# Designing a minibinder against carboxymuconolactone decarboxylase

An arginine, set in a loop between helical residues, gives a positive landmark to a site otherwise rich in glutamates. The site belongs to the target, a bacterial carboxymuconolactone decarboxylase, and the binder is a 64-residue miniprotein.

Target sequence: MAETPDFGTFGRFQETPIGEMSPDMKDAYDFTMKLRGVVPGPHKIWLANPKLSKTIVPTGYYYQQESTLTKAEIEIVTNIINGQWRAAYGNYEHEQIGEKQGHLEPKSVEALIAGLPTTFADSREQSVYELALALASHRVVPTGLYKRCKDLLGDAGIVDVTVLMGWFTMVSLTLMAFDVPSNAVGLDQ

Starting binder: MDEKELALKMKDLFYNNQIYRGGKHSSEREKKRLKRYYKEYPKEFKKFLSEKPLPEEIIKILEE

Here is the predicted structure of the unmutated complex.
């Protein structure tokens, strides 16, 4: 029989209500609110280490507002990574975001999550997909693929893909360590 | 894309979320997808179940 895990307000994690935050935690919370307008997903957990949290928040903001990648391209990468880690919260959130905001076909998103082959008609999306898949599979990026990625995305786009892969690996590991379920909401604050 | 293989991979995601994590991590979307695949690929799913049994409560939900 399956074990009943210990629950806090967000998976195993017990969030600190605003009025009970230490000065350092409140500072990180305010910084997150100022930059993001919300404390999203694993940022709820990262507040447990306020100093570290403040170094992480600008990266999330970058992908939200300033990335060289389109929303579709971000969600292609994200769903590949979330699928590999099988992080319930991330899979649920980004399958929907990929379809609704990235406008990706539902079967393509399912393939990304499952690690199965798919294709994209848009040449940038296809290059992002191939690059992310090669790296997620621990394969050498072939010279032809690299050159196509450089032509279509530029160095900045290639960097955005690689750093995004690391970002969602970090997100997934956090959510898994704290056993965050797909329907988690956390404190409304 | 091989739809049978896709169905088995999505079943594997459901299995990990439901069985190894205490059943609280599956979304209604994941449950619906798995019910659809269970109906669409009964032979493959029954083979999986013979290798990785599910609790009876979960089987009843999938068969609704």
């Amino acid at each position: 029989m399956a074990e009943t895990p210990d629950f806090g307000t967000f998976g195993r994690f017990q969030e600190t209500p605003i009025g009970e935050m230490s000065p350092d935690m409140k500072d990180a919370y305010d910084f997150t609110m100022k930059l993001r307008g919300v404390v999203p997903g694993p940022h709820k957990i990262w507040l447990a280490n306020p100093k570290l949290s403040k170094t992480i928040v600008p990266t999330g903001y970058y992908y939200q507002q300033e990335s060289t990648l389109t929303k579709a391209e971000i969600e292609i990468v994200t769903n590949i990574i979330n699928g590999q880690w099988r992080a319930a919260y991330g899979n649920y959130e980004h399958e929907q975001i990929g379809e609704k905001q990235g406008h990706l076909e539902p079967k393509s998103v399912e393939a990304l999550i499952a690690g199965l082959p798919t294709t994209f008609a848009d040449s940038r999306e296809q290059s992002v997909y191939e690059l992310a898949l090669a790296l997620a599979s621990h394969r050498v990026v072939p010279t032809g693929l690299y050159k196509r990625c450089k032509d279509l995305l530029g160095d900045a786009g290639i960097v955005d893909v690689t750093v995004l892969m690391g970002w969602f690996t970090m997100v997934s590991l956090t959510l898994m360590a704290f056993d965050v379920p797909s329907n988690a909401v956390g404190l409304d604050q | 894309m091989d739809e049978k293989e896709l169905a088995l991979k999505m079943k594997d995601l459901f299995y990990n979320n439901q069985i190894y994590r205490g059943g609280k991590h599956s979304s209604e979307r994941e449950k619906k997808r798995l019910k659809r695949y269970y109906k669409e690929y009964p032979k493959e799913f029954k083979k999986f179940l013979s290798e990785k049994p599910l609790p009876e409560e979960i089987i009843k939900i999938l068969e609704e």

All structures and binding outcomes here are computed, and none has been checked by experiment. Each mutant is made from and compared with the baseline, the best design so far. Mutations are always in the binder, and target residues are identified as such.

## Mutant 1: L13R, N16F, K24R

L13R and N16F lie in helix 1 and K24R in the following loop. The starting binder has no reliable placement on the target, so the old contacts are unknown. Owing to these mutations, the predicted complex strengthens greatly, and this mutant becomes the baseline.

R13 hydrogen-bonds to the backbone of target G83 and I113, despite the like charge of target R86 nearby. F16 rests against that arginine, and R24 against target F7 and P181. Any of the three may drive the gain.

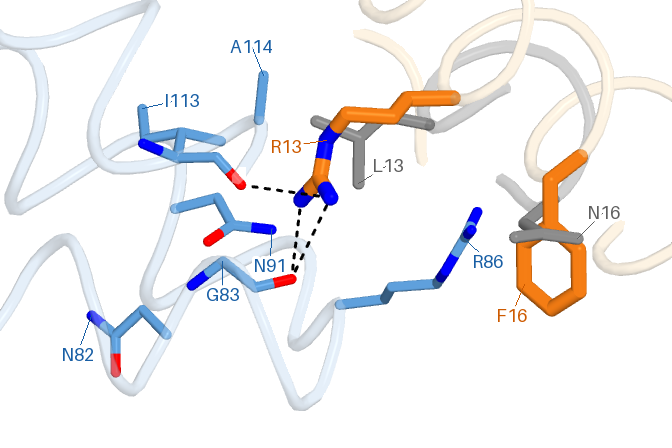
L13R and N16F near target G83, R86 and I113, with old side chains gray, new ones orange and target residues blue. Throughout, dashed lines are the polar contacts of just the one model drawn; the description keeps to bonds found in a majority of the models.

## Mutant 2: F16L, S26P, R36E

F16L replaces the ring on target R86, S26P a serine grazing target S182, and R36E a helix 2 arginine paired with target E110. As far as binding the target goes, the set is predicted to be highly detrimental.

No dependable bound structure emerges. Charge repulsion, a stiffened loop and the missing ring are all plausible causes.

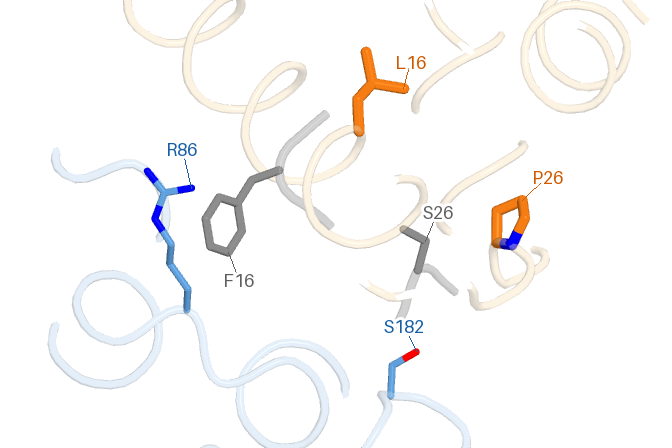
F16L and S26P laid onto the baseline pose, beside target R86 and S182.

## Mutant 3: R21S, R24K

R21S removes a helix 1 arginine that hydrogen-bonds to the backbone of target R86, while R24K alters the residue lying on target F7 and P181. Here is the call for the pair: predicted binding is sharply down.

S21 makes no lasting contact, probably being too short. K24 still meets target F7 and forms a salt bridge with target D179, but leaves target P181.

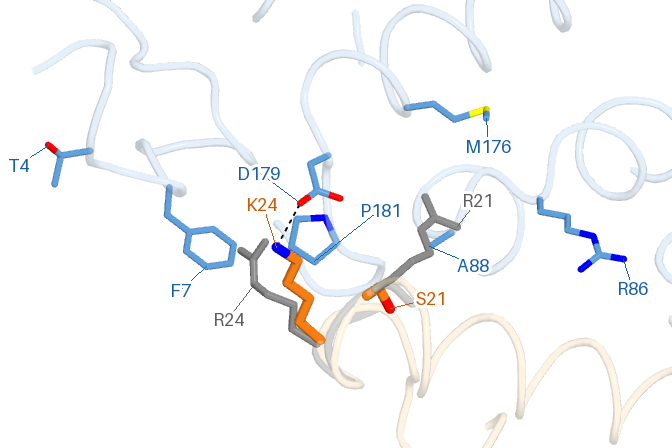
R24K and R21S with target F7, R86, D179 and P181.

## Mutant 4: L6I, R24K, S26Y

L6I reshapes a helix 1 leucine touching target E110 and L116. In the loop, R24K changes the contact with target F7 and P181, and S26Y enlarges the serine near target S182. Should these be adopted, the target is expected to be held far more weakly.

The binder cannot be placed reliably. R24K is shared with mutant 3, which makes it a suspect, but neither mutant isolates it.

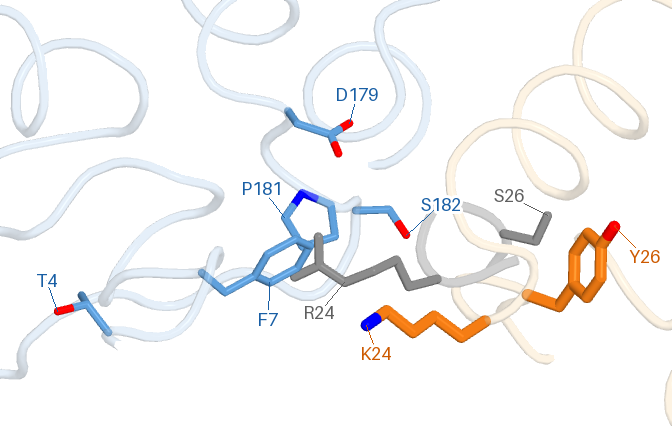
R24K and S26Y with target F7, P181 and S182.

## Mutant 5: M10F

M10F puts a ring in helix 1 where methionine only brushes target E110 and A114. Within the binding region, this mutation has a roughly neutral influence on predicted binding, and it is not kept.

F10 lies against target E110 and I113, but R13 stops packing against target I113 and F16 leaves target R86. Gains and losses appear to cancel.

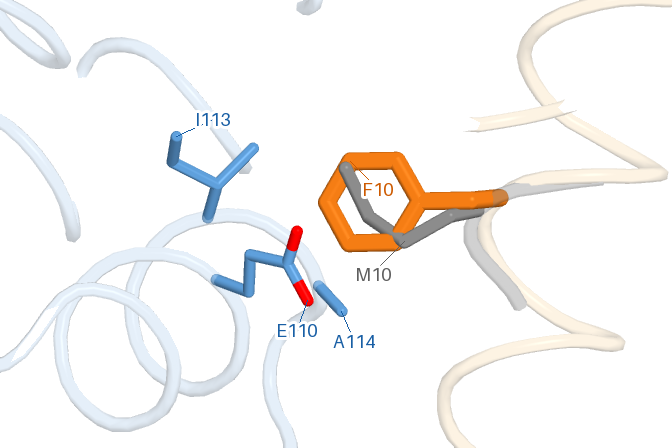
M10F beside target E110, I113 and A114.

## Mutant 6: R24V

R24V shortens the loop residue that reaches target F7 and P181. Introduced into the binder, it gives a predicted affinity that is severely compromised.

No convincing complex remains. This single change shows that position 24 matters in the model, and suggests that a small hydrophobic group cannot replace arginine's long chain and polar tip.

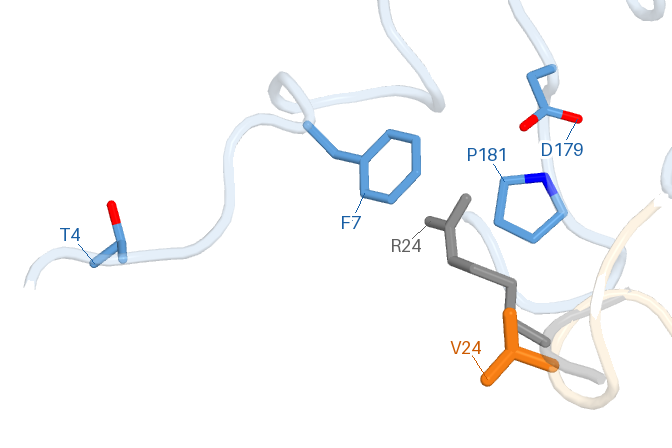
R24V with target F7, D179 and P181.

## Mutant 7: K9I, F16W, S27A

K9I and F16W change helix 1 residues touching target L116 and R86 respectively, and S27A trims the loop serine against target Y92. Owing to the combination, the modelled complex weakens greatly.

Its arrangement is too uncertain to read contacts from. Tryptophan may be too bulky, or the branched isoleucine may suit the helix poorly.

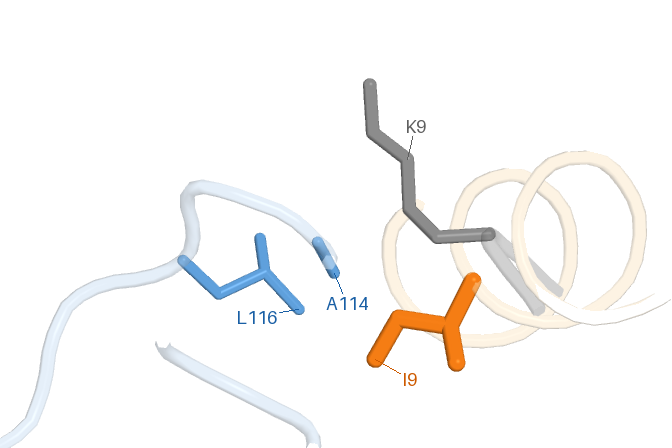
K9I near target A114 and L116.

## Mutant 8: R29Y

R29Y replaces a helix 2 arginine that forms salt bridges with target E95 and E99. For binding the target, the mutation is computed to be strongly detrimental.

The binder loses its defined position. Tyrosine cannot offer these glutamates a positive charge, so charge pairing probably anchors this part of helix 2.

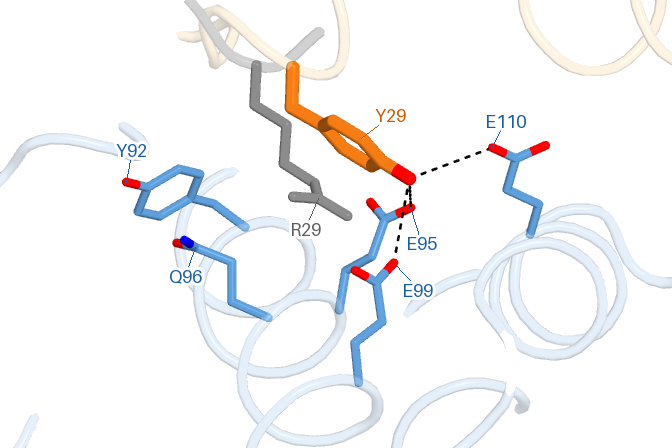
R29Y among target Y92, E95, Q96 and E99.

## Mutant 9: R24T

R24T puts a small polar residue where arginine meets target F7 and P181. The call for this mutation is that predicted binding is far down.

As with valine, no trustworthy placement is found. A hydroxyl apparently does not rescue a short, branched side chain here.

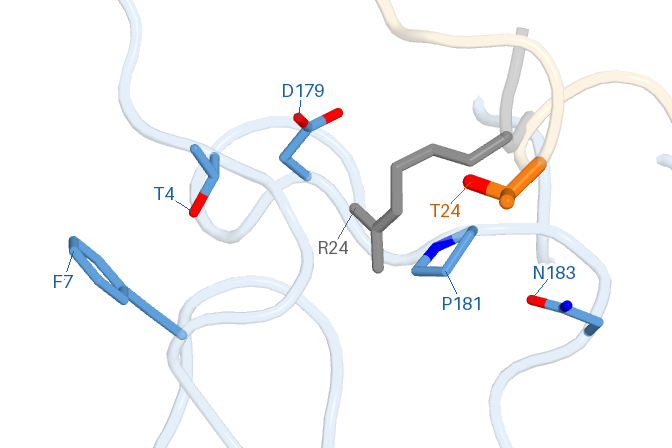
R24T with target F7, D179, P181 and N183.

## Mutant 10: R13I, R33E

R13I removes the arginine bonded to the backbone of target G83 and I113. R33E reverses a helix 2 charge paired with target E95 and E110. Should both be adopted, the prediction is that the target will be held much more weakly.

The bound arrangement becomes uncertain. Either could be responsible: isoleucine's side chain cannot donate hydrogen bonds, and glutamate would face like charges.

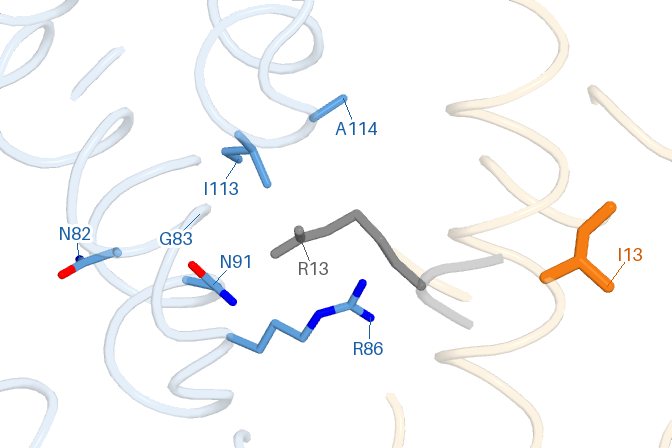
R13I laid onto the baseline pose, near target G83, R86 and I113.

## Mutant 11: R24D

R24D places an acid at the loop position touching target F7 and P181. Within the binding region, this change disfavors predicted binding, though less severely than valine or threonine.

D24 makes a backbone hydrogen bond to target N183, and R21 gains a salt bridge with target D179, while binder H25 loses target A88 and D179. The loop seems to find a poorer alternative fit, so charge alone does not explain position 24.

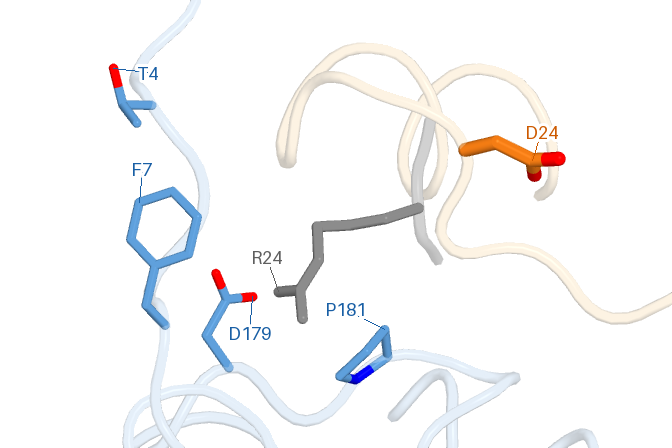
R24D with target T4, F7, D179 and P181.

## Mutant 12: E5L, R13M, R33D

E5L alters a helix 1 residue resting on target L116. R13M removes the donor to the backbone of target G83 and I113, and R33D the partner of target E95 and E110. Introduced together, they give a computed affinity that is badly compromised.

No clear binding mode survives. The likely causes echo mutant 10, and the effect of E5L cannot be separated.

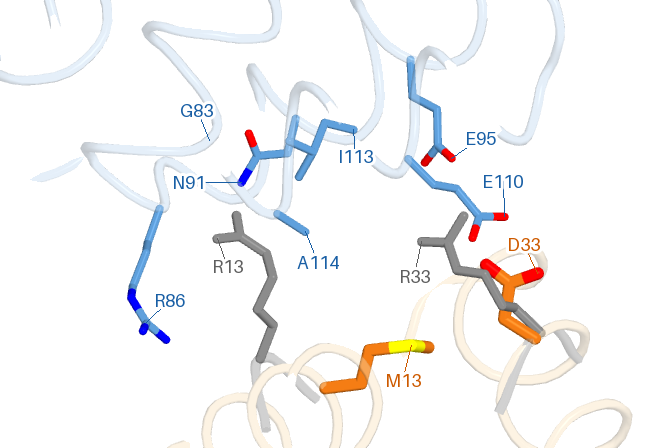
R13M and R33D laid onto the baseline pose, with target G83, E95, E110 and I113.

## Mutant 13: K11L

K11L replaces a helix 1 lysine that has no persistent contact with the target. Owing to this mutation, the predicted complex strengthens, and the mutant becomes the baseline.

L11 also stays clear of the target, and binder R36 loses its salt bridge with target E110. The contacts do not explain the gain, though leucine might stabilize the binder's own helix.

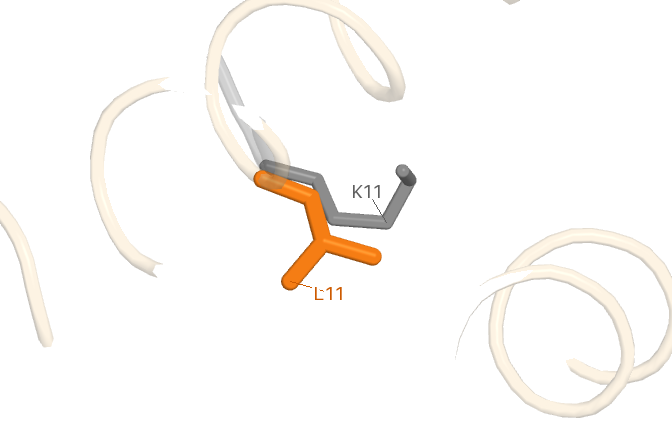
K11L, with no target residue close enough to draw.

## Mutant 14: K9R, F16Y, H25Y

K9R changes the lysine on target L116, and F16Y the ring on target R86. H25Y replaces a loop histidine that touches target A88 and P181 and hydrogen-bonds to target D179. As far as predicted binding goes, the set is about neutral, and it is not carried forward.

R9 adds hydrogen bonds to the backbone of target A114 and G115, and Y16 stays on target R86. Y25 keeps target A88 and D179 but loses P181, possibly offsetting a gain from R9.

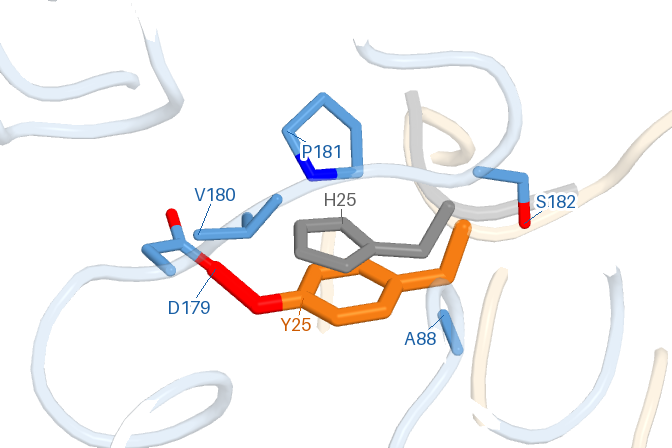
H25Y with target A88, D179 and P181.

## Mutant 15: L6A, R13K

L6A shrinks the leucine against target E110 and L116, and R13K swaps the arginine bonded to target G83 and I113 for lysine. The call here is that modelled binding is steeply down.

The binder has no settled position, although its charge is unchanged. Lysine may fail to reproduce arginine's spread of hydrogen bonds, or alanine may leave a gap.

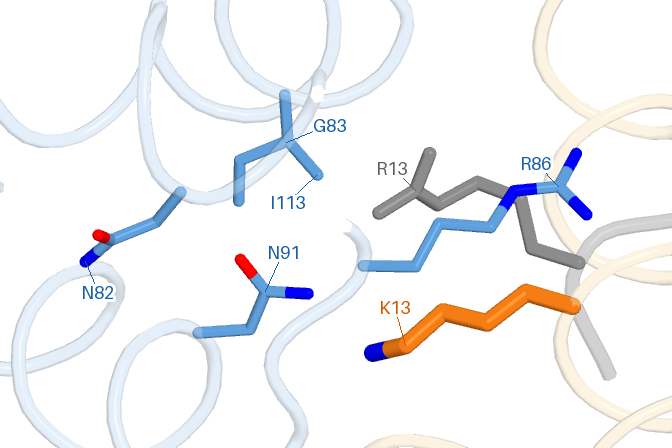
R13K near target G83, R86 and I113.

## Mutant 16: I19V

I19V trims a helix 1 residue with no stable target contact. Should it be adopted, the target is expected to be held about equally tightly, so the baseline keeps I19.

V19 likewise sits off the interface, which probably explains the tolerance. Binder K9 slips off target L116 at no evident cost.

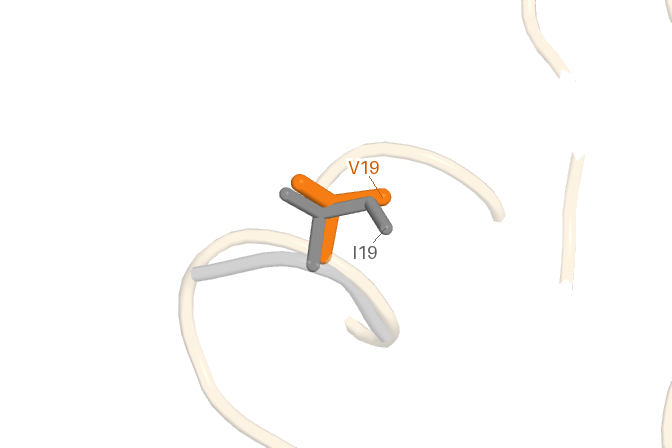
I19V, with no target residue within drawing distance.

## Mutant 17: F16V, Y37F

F16V removes the ring on target R86, and Y37F the helix 2 hydroxyl bonded to target E110. Within the binding region, the pair disfavors binding in the prediction.

V16 only grazes target R86, and F37 has no lasting contact. Binder R13 and H25 also lose packing against target I113 and P181 respectively. Both the ring and the hydroxyl plausibly contribute.

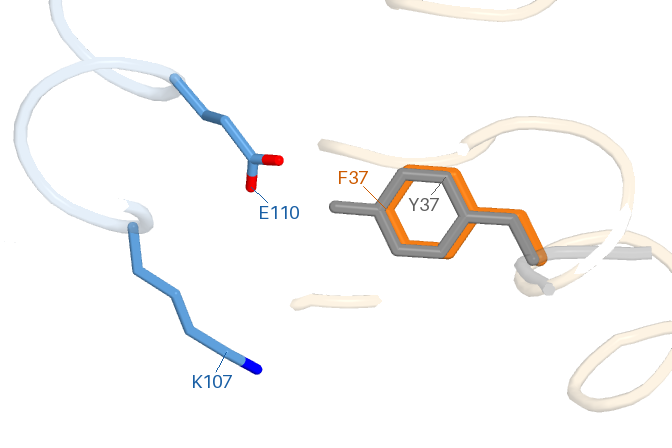
Y37F beside target K107 and E110.

## Mutant 18: K9R, H25M

K9R changes the lysine on target L116, and H25M the histidine contacting target A88, D179 and P181. Introduced into the binder, they give a predicted affinity that is improved, and both are kept.

R9 again bonds to the backbone of target A114 and G115. M25 lies along target A88, D179, V180 and P181, with a backbone hydrogen bond to target S182. Flexible methionine may fit better than the tyrosine of mutant 14, although that mutant also carries F16Y.

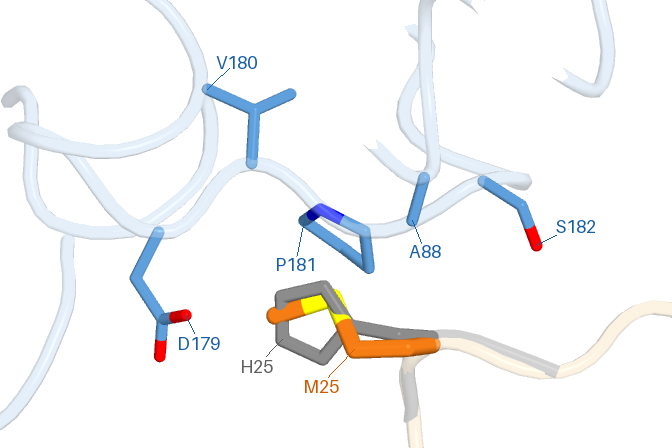
H25M with target A88, D179, V180, P181 and S182.

## The final design

Mutant 18 is the best overall, carrying K9R, K11L, L13R, N16F, K24R and H25M. Its interface is modelled with confidence, and its predicted binding is far better than the starting binder's.

Final binder: MDEKELALRMLDRFYFNQIYRGGRMSSEREKKRLKRYYKEYPKEFKKFLSEKPLPEEIIKILEE

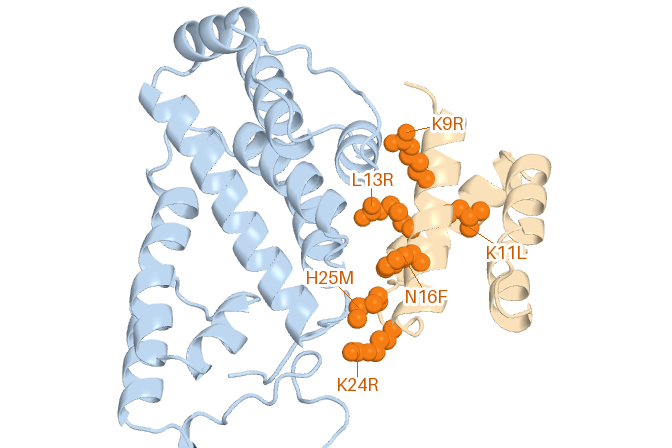
The final complex, with the target pale blue, the binder pale orange and side chains that differ from the start as orange spheres.

## What this target wants

Along binder helix 1, the predictions favor arginines that reach the target backbone: R13 to target G83 and I113, R21 to target R86, and R9 to target A114 and G115. They also favor a single aromatic ring at position 16 against target R86, which binder D12 pairs with, and leucine at positions 6 and 11. Many of these preferences come from combined mutations and remain tentative.

In the binder loop, the predictions favor arginine at 24 and methionine at 25, against target D179 to P181. In helix 2, they favor positive R29 and R33 facing the acidic patch of target E95, E99 and E110, with binder Y37 supplying a hydroxyl.

The predictions argue against short side chains at 24, loss of the charge at 29, acids facing the target's glutamates, and replacing R13. Lysine should not be assumed to stand in for arginine, since every mutant containing that swap is predicted to bind far worse.